Q: What is the target?

A: It is the MGS-like domain of the carbamoyl phosphate synthase large chain from Pediococcus pentosaceus.

Q: The target sequence is: MHMPDHGKVLITVKDEDKGEAIDFARRFWELGYQLVATKGTAQTLAAHGLKVETVGKMTEENNIVDRIHDHRIQMVINTISDSTTSAADGIKIRSTALTYGVPLFTALDTVDAILQVLESQAFTTLHL

The starting antibody Fv is: VH: QVQLVQSGAEVKKPGSSVKVSCKASGGTFSDYVISWVRQAPGQGLEYLGYIYLRPGYTNYNEKFKGRVTITADKSTSTAYMELSSLRSEDTAVYYCARIPSKFFGRYLGLDVWGQGTMVTVSS VL: DVVMTQSPLSLPVTLGQPASISCRSSQSASKQFEEYGLNWFQQRPGQSPRRLIYKVSNRASGVPDRFSGSGSGTDFTLKISRVEAEDVGVYYCMQVDPHNITFGQGTKLEIK

Here is the predicted structure of the unmutated complex.
């Protein structure tokens, strides 16, 4: 799986993870990525001053799956709540990302690790 | 050695469009990040946008909302900037310039510049 | 939006004397990357711009060592230790932000 160094990062996380998502989103934004999120996540991020594009429900055109399918999202961060509806949407998002080769991160520790790698690469460019 | 060669001067009427080309030579074009900058007569430099050729990701200056389109043709190693709905204020020299293709390379500036293309918009 | 303010806008200098050009960013320097994205360009009469300085203080290849850049936060300076006739032209600072590129308005250097 090739890690993109620019583009749009989709962030769609369960309620318990929305606090940590603010830090991750800010770090992606500082690296030059554009932010895309589902409504609840987008509202949280916008409330903390982040510029974020809201993506529509799974039943709408130009939804998350359409964007992933069309490579209009370059990276996906998704965590799933225990609710049956949220789990079904999360599974569809994950299966679409895997099918079309879009990097997918489902654990916050992994997101933190990837951000540290990207930030280290930025540091290398800035200090060489 | 990387070089950027642009298309020739253009004279356009208000309301029309112009498409300026920027052909790259030396190095691998698919690794290039090509930006566009303009300079009105007697004025300073103004950023328009850039394109990452792999995978074709673009970024635009908000000021030009929907009027600027940046594209590329890998088979000819050529980037394009199209500006639509031209106004007299769009009279300027249009430059293409390379952003170094390493991660975070835009912080290294615009290291190679084309010769510029004069676009004159007049009735 | 970031505004880059250069001073002076016009800089007449006697040959062999030093010159100094200031560039100030309207945004705070609190973000870890913003202060590294400061570049300087030279545009000689009738020519395309060329990069002089990147990452605040790094000279681009082929740029004489009489050119130096410095600064931090929102305040940056380009210095020419001894101005030569070939230095005539307009000098631009450029700030790179995570999502934008902004030029200063330019400083015209002339020999008096």

Where does it sit?

A: It covers target H6 and G7, the stretch from W29 to Q34, and the largely helical end from L118 to L128. Binder residues are marked heavy or light, and numbering is sequential along each chain. Every structure and change in binding here is computed, and none is measured.

Q: What happens with heavy F104R and light H99F?

A: Predicted binding is greatly reduced. Heavy F104 starts among target L31, A122, T125 and L126, while light H99 hydrogen-bonds to the W29 backbone. The mutant cannot be placed reliably. A charge in that greasy patch is plausibly costly, but light F99 also lacks a hydrogen-bonding side chain.

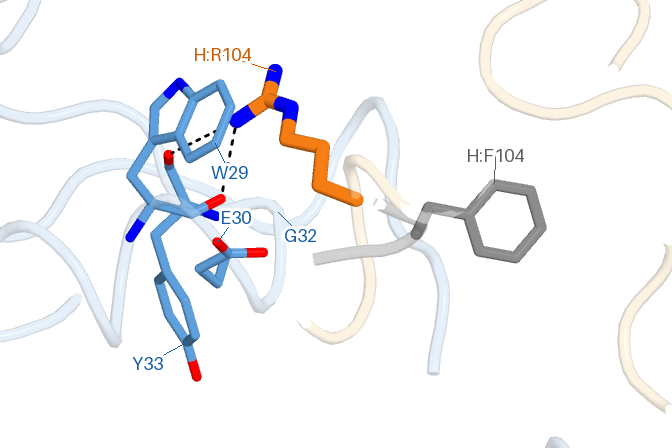
Heavy F104R with target W29, E30, G32 and Y33, the old binder overlaid on the new pose (old side chain gray, new orange, target blue). Only one of the repeated predictions is pictured each time, with dashes for its possible hydrogen bonds; the text counts only contacts that most of the models share.

Q: And heavy Y57N with light H99L?

A: This mutant also has sharply reduced predicted binding. Heavy Y57 lies against target H6, G7 and Q34, and light H99 against W29, G32 and Y33. Losing both rings may remove too much surface, though the new pose is too uncertain to tell.

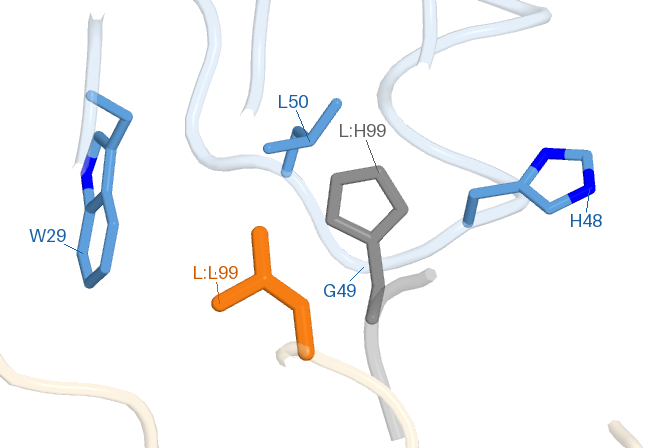
Light H99L, overlaid on the new pose, with target W29, H48, G49 and L50.

Q: What about heavy K102R with heavy F103P?

A: Predicted binding is reduced. Heavy R102 reaches target L128. Heavy P103 keeps the backbone hydrogen bond to T125 and contact with Q121, but loses the ring's contacts with D5, L118 and A122. Neither edit can be blamed separately.

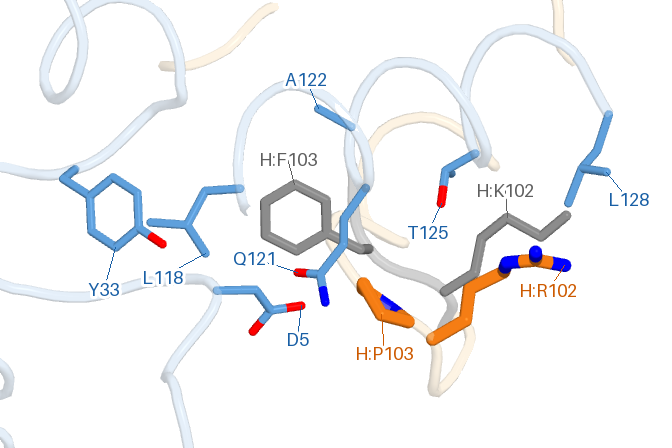
Heavy F103P and K102R with target D5, L118, Q121, A122, T125 and L128.

Q: How do light K31R and light F33Y fare?

A: They reduce predicted binding. Light R31 gains a salt bridge to target E30, but light Y33 loses the phenylalanine's contact with A122, and light K55 its hydrogen bond to T125. The added hydroxyl may suit this largely nonpolar spot poorly.

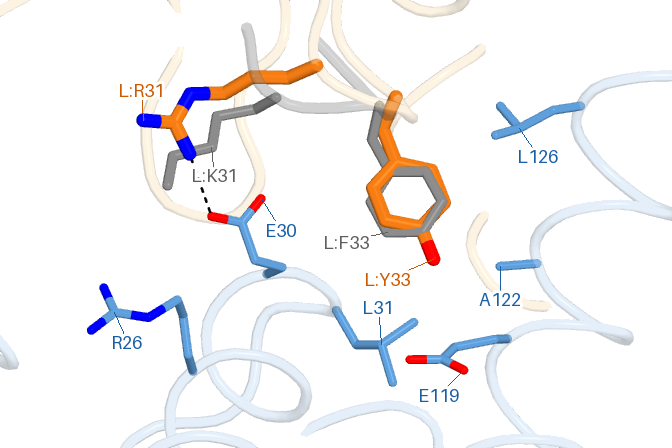
Light F33Y and K31R with target E30, L31, A122 and L126.

Q: What do heavy F103D and light Y36L do?

A: Predicted binding is far reduced. The edits remove one ring from beside target L118 and A122, and another that touches L126 and hydrogen-bonds to H127. No dependable pose emerges, so repulsion between the new aspartate and target D5 is only a possibility.

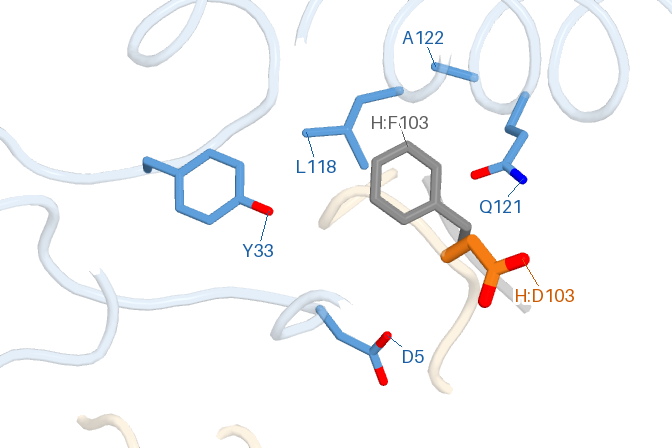
Heavy F103D with target D5, L118, Q121 and A122.

Q: And heavy S101G with heavy R106F?

A: The pair reduces predicted binding. Heavy position 101 has no lasting target contact either way. Heavy R106 donates a hydrogen bond to the target L31 backbone, whereas the phenylalanine finds no steady partner. That loss, or a loop loosened by glycine, could be responsible.

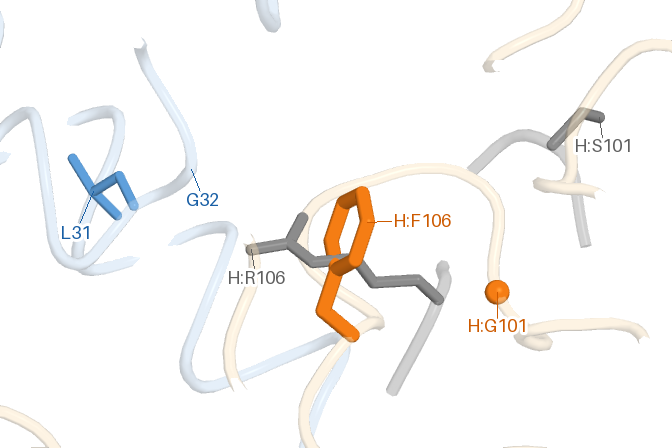
Heavy R106F and S101G with target L31 and G32.

Q: What does heavy Y57F do alone?

A: Predicted binding is improved, and this mutant replaces the start as the running best. The ring still rests on target H6, G7 and Q34, but the hydrogen bond to Q34 is gone. Perhaps that bond does not repay the cost of taking the hydroxyl out of water.

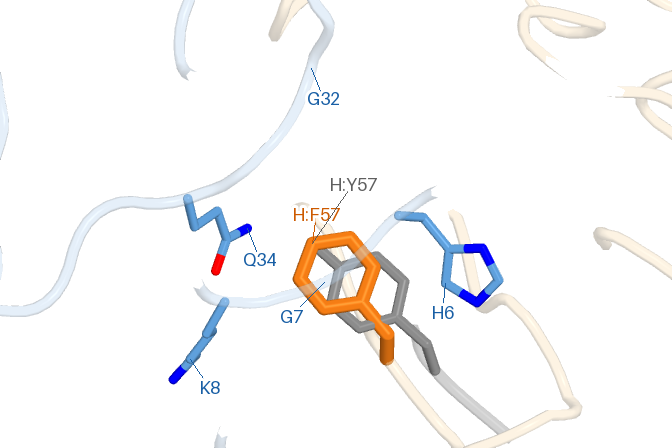
Heavy Y57F with target H6, G7 and Q34.

Q: On that background, what about heavy Y107F with light G37L?

A: Predicted binding is greatly reduced. Beforehand, heavy Y107 touches target L126 and light G37 has no stable contact; afterwards, the pose is unreliable. Leucine may crowd a place that suits glycine, although the edits are not separated here.

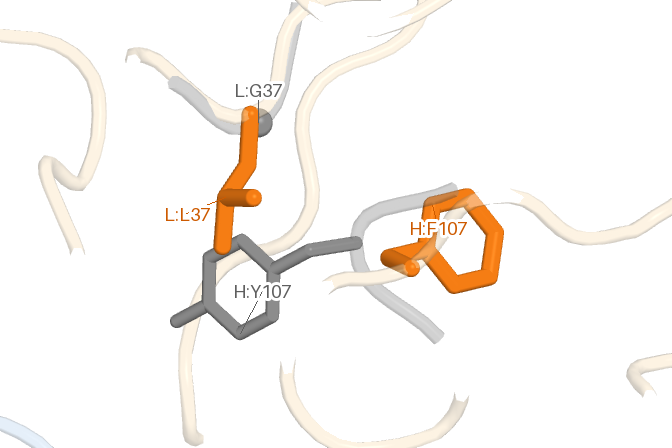
Heavy Y107F and light G37L, overlaid on the new pose, with no target residue near enough to draw.

Q: How does heavy F103R compare?

A: Predicted binding is essentially unchanged, so the edit is not kept. Arginine gives up contacts with target D5, L118 and A122 but hydrogen-bonds to Q121 and the M3 backbone, and the backbone bond to T125 survives. The polar gains seem to offset the lost packing.

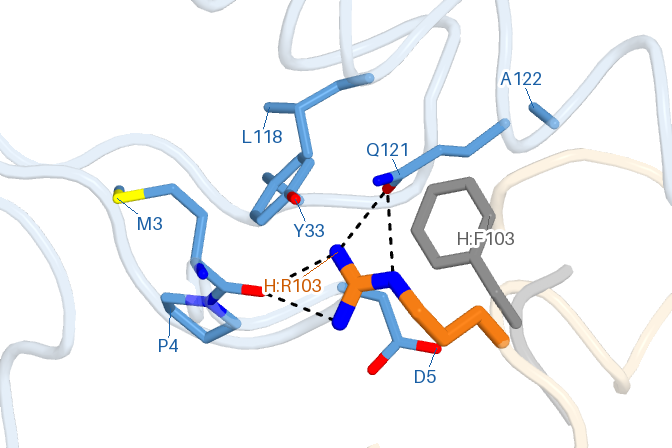
Heavy F103R with target M3, D5, L118, Q121 and A122.

Q: And heavy P55D with heavy F103P?

A: Together they improve predicted binding and enter the running best. Heavy P55 only grazes target H6, whereas aspartate lies against it and forms a hydrogen bond. Heavy P103 retains just the backbone bond to T125, while neighbouring heavy F104 trades T125 and L126 for D5 and Y33. The new bond, the rearranged loop or both may account for the gain.

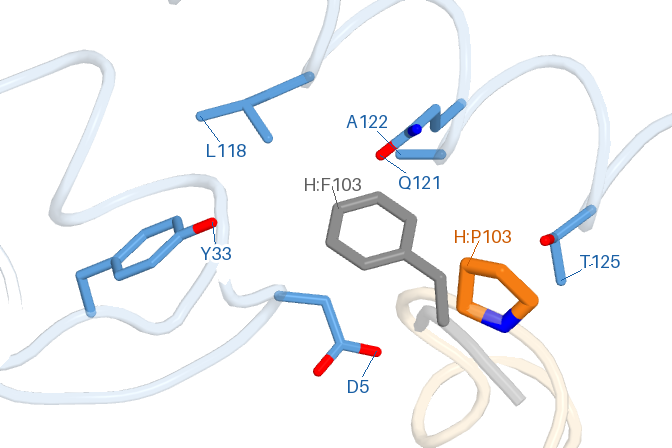
Heavy F103P with target D5, Y33, L118, Q121, A122 and T125.

Q: What comes of heavy Y52L with heavy R106Y?

A: Predicted binding stays about level, and neither edit is kept. Heavy L52 still contacts target H6, but heavy Y106 loses the bond to the L31 backbone and merely brushes the surface. A new salt bridge from heavy R54 to target D5 may compensate.

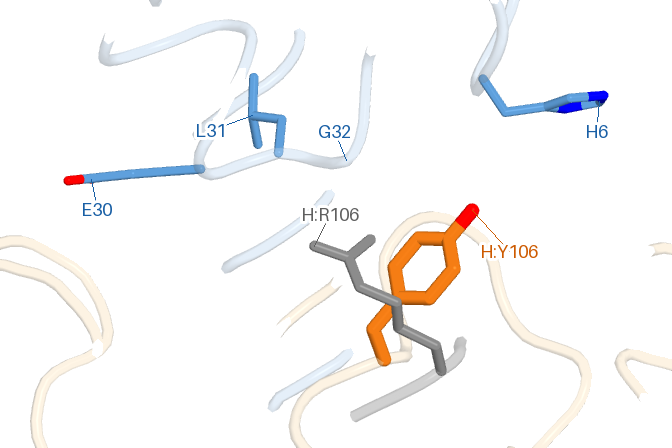
Heavy R106Y with target H6, L31 and G32.

Q: And heavy K102R with light Q32L?

A: Predicted binding is slightly reduced. Heavy position 102 switches from target T125 to L128, and light L32 settles against L31 and E119, where glutamine hardly reached. Losses elsewhere may outweigh this: the salt bridge from heavy E62 to target K51, and light H99's contacts with target Y33.

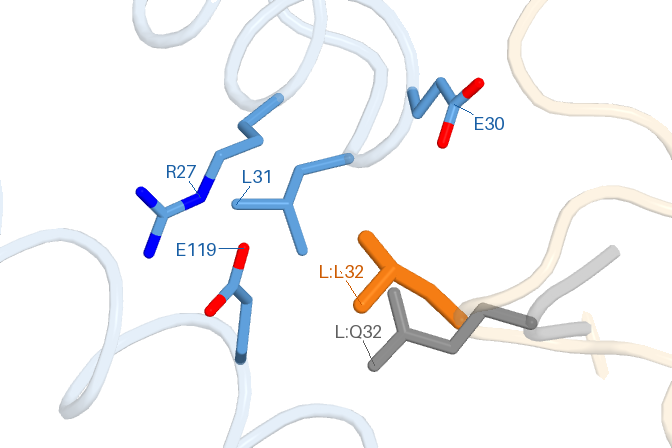
Light Q32L with target L31 and E119.

Q: What does light E34D do?

A: It leaves predicted binding much the same and is not carried forward. Neither acid makes steady contact with the target, which probably explains why shortening the side chain matters little.

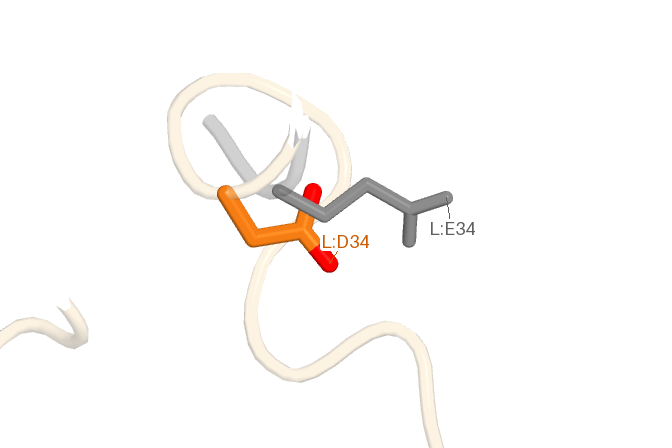
Light E34D, with no target residue near enough to draw.

Q: What about heavy F57Y with heavy F104I?

A: Predicted binding is reduced. Heavy Y57 regains its bond to target Q34. Heavy F104 spans D5, L31, Y33, L118, Q121 and A122; isoleucine keeps only L31 and A122 of these and adds T125 and L126. The loop's hydrogen bonds to D5, L31 and T125 also go. A branched side chain may fill the ring's space poorly, but the mutant also undoes an earlier favorable edit.

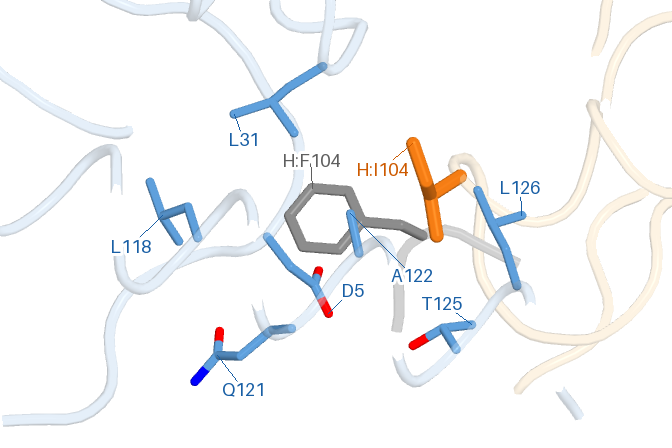
Heavy F104I with target D5, L31, L118, Q121, A122, T125 and L126.

Q: How do heavy K102R and heavy Y107F fare?

A: Predicted binding is improved, making this the running best. Heavy R102 only skims target D5, T125 and L128, where lysine rested on T125. Heavy F107 gives up L126 and a hydrogen bond to the E30 backbone to lie against L31, and heavy R106 gains contact with G32. Nonpolar packing on L31 is a plausible cause, though neither edit is isolated.

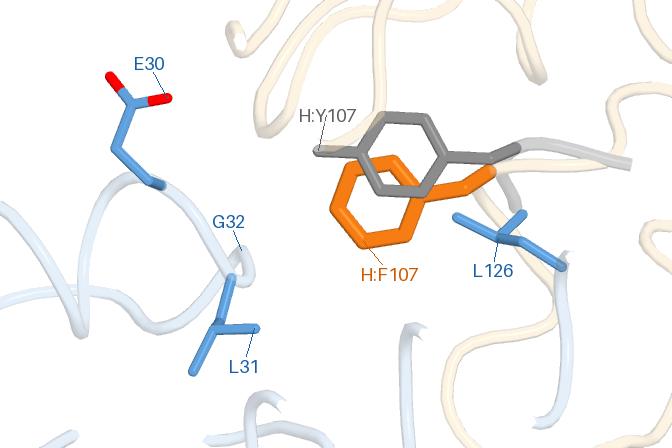
Heavy Y107F with target E30, L31, G32 and L126.

Q: And heavy F57Y with light Y36F?

A: Predicted binding is about unchanged, so the running best stands. Heavy Y57 restores the hydrogen bond to target Q34, while heavy T58 loses its backbone bond there. Light F36 keeps L126 but lets go of H127. These contacts do not explain why restoring the tyrosine shows no net cost here.

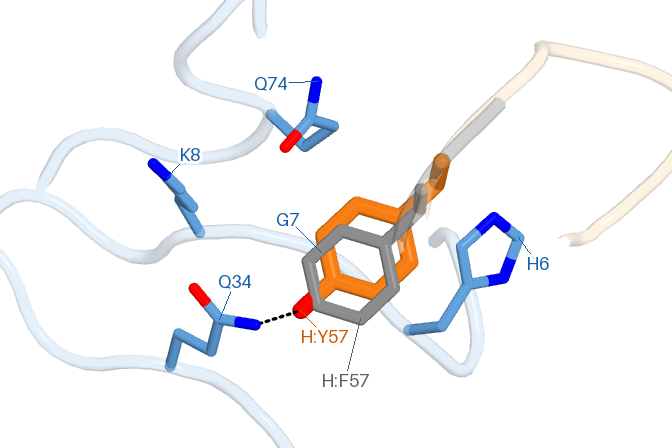
Heavy F57Y with target H6, G7 and Q34.

Q: What does light G37L do alone?

A: It reduces predicted binding. Leucine scarcely reaches target L126, while across the interface heavy D55 loses packing on H6, and heavy F57 and T58 lose contacts with Q34. The added bulk may shift how the binder sits, which would also fit its earlier pairing with heavy Y107F.

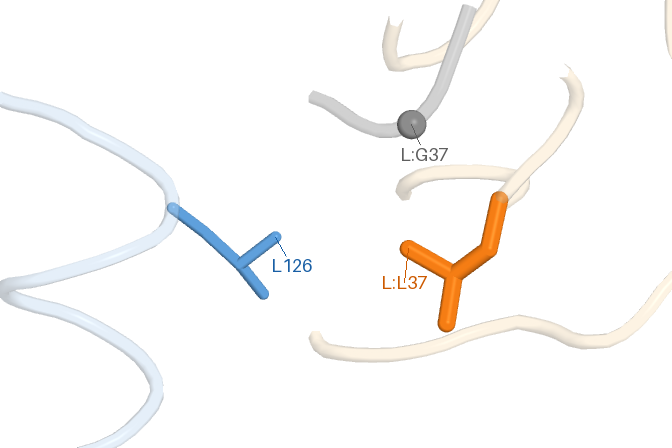
Light G37L with target L126.

Q: Which design is best overall?

A: The one carrying heavy P55D, Y57F, K102R, F103P and Y107F, with the light chain unaltered. Its predicted binding is greatly improved over the start, and its interface is modelled with confidence.

Its sequence is: VH: QVQLVQSGAEVKKPGSSVKVSCKASGGTFSDYVISWVRQAPGQGLEYLGYIYLRDGFTNYNEKFKGRVTITADKSTSTAYMELSSLRSEDTAVYYCARIPSRPFGRFLGLDVWGQGTMVTVSS VL: DVVMTQSPLSLPVTLGQPASISCRSSQSASKQFEEYGLNWFQQRPGQSPRRLIYKVSNRASGVPDRFSGSGSGTDFTLKISRVEAEDVGVYYCMQVDPHNITFGQGTKLEIK

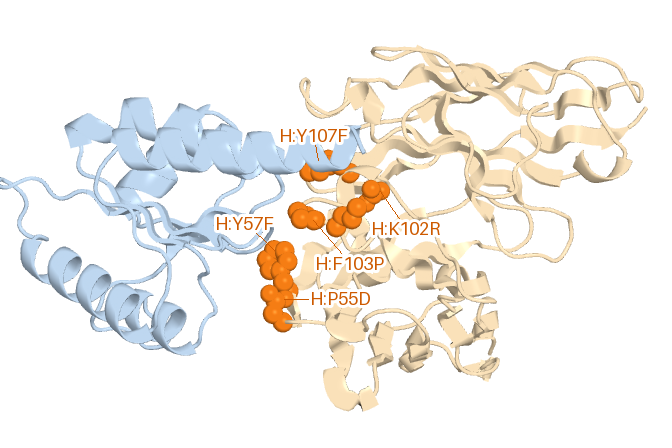
The whole final complex, target pale blue and binder pale orange, with side chains that differ from the start as orange spheres.

Q: What does this target want from a binder?

A: The predictions favor an aromatic centre: heavy F104 among target L31, Y33, L118 and A122, heavy F107 on L31, and light F33 on A122 and L126. Around target H6, they favor phenylalanine at heavy 57 and, alongside proline at heavy 103, a hydrogen-bonding aspartate at heavy 55. Heavy 103 needs no ring, since proline and arginine both preserve its backbone bond to T125. The favored design also holds the target backbone through polar side chains at heavy R106, light H99 and light K55.

The predictions disfavor leucine in place of light G37. Less certainly, because the edits come in pairs, they argue against replacing heavy F104 or light H99, putting aspartate at heavy 103, or adding a hydroxyl to light F33. An extra hydrogen bond or salt bridge does not by itself ensure improved predicted binding.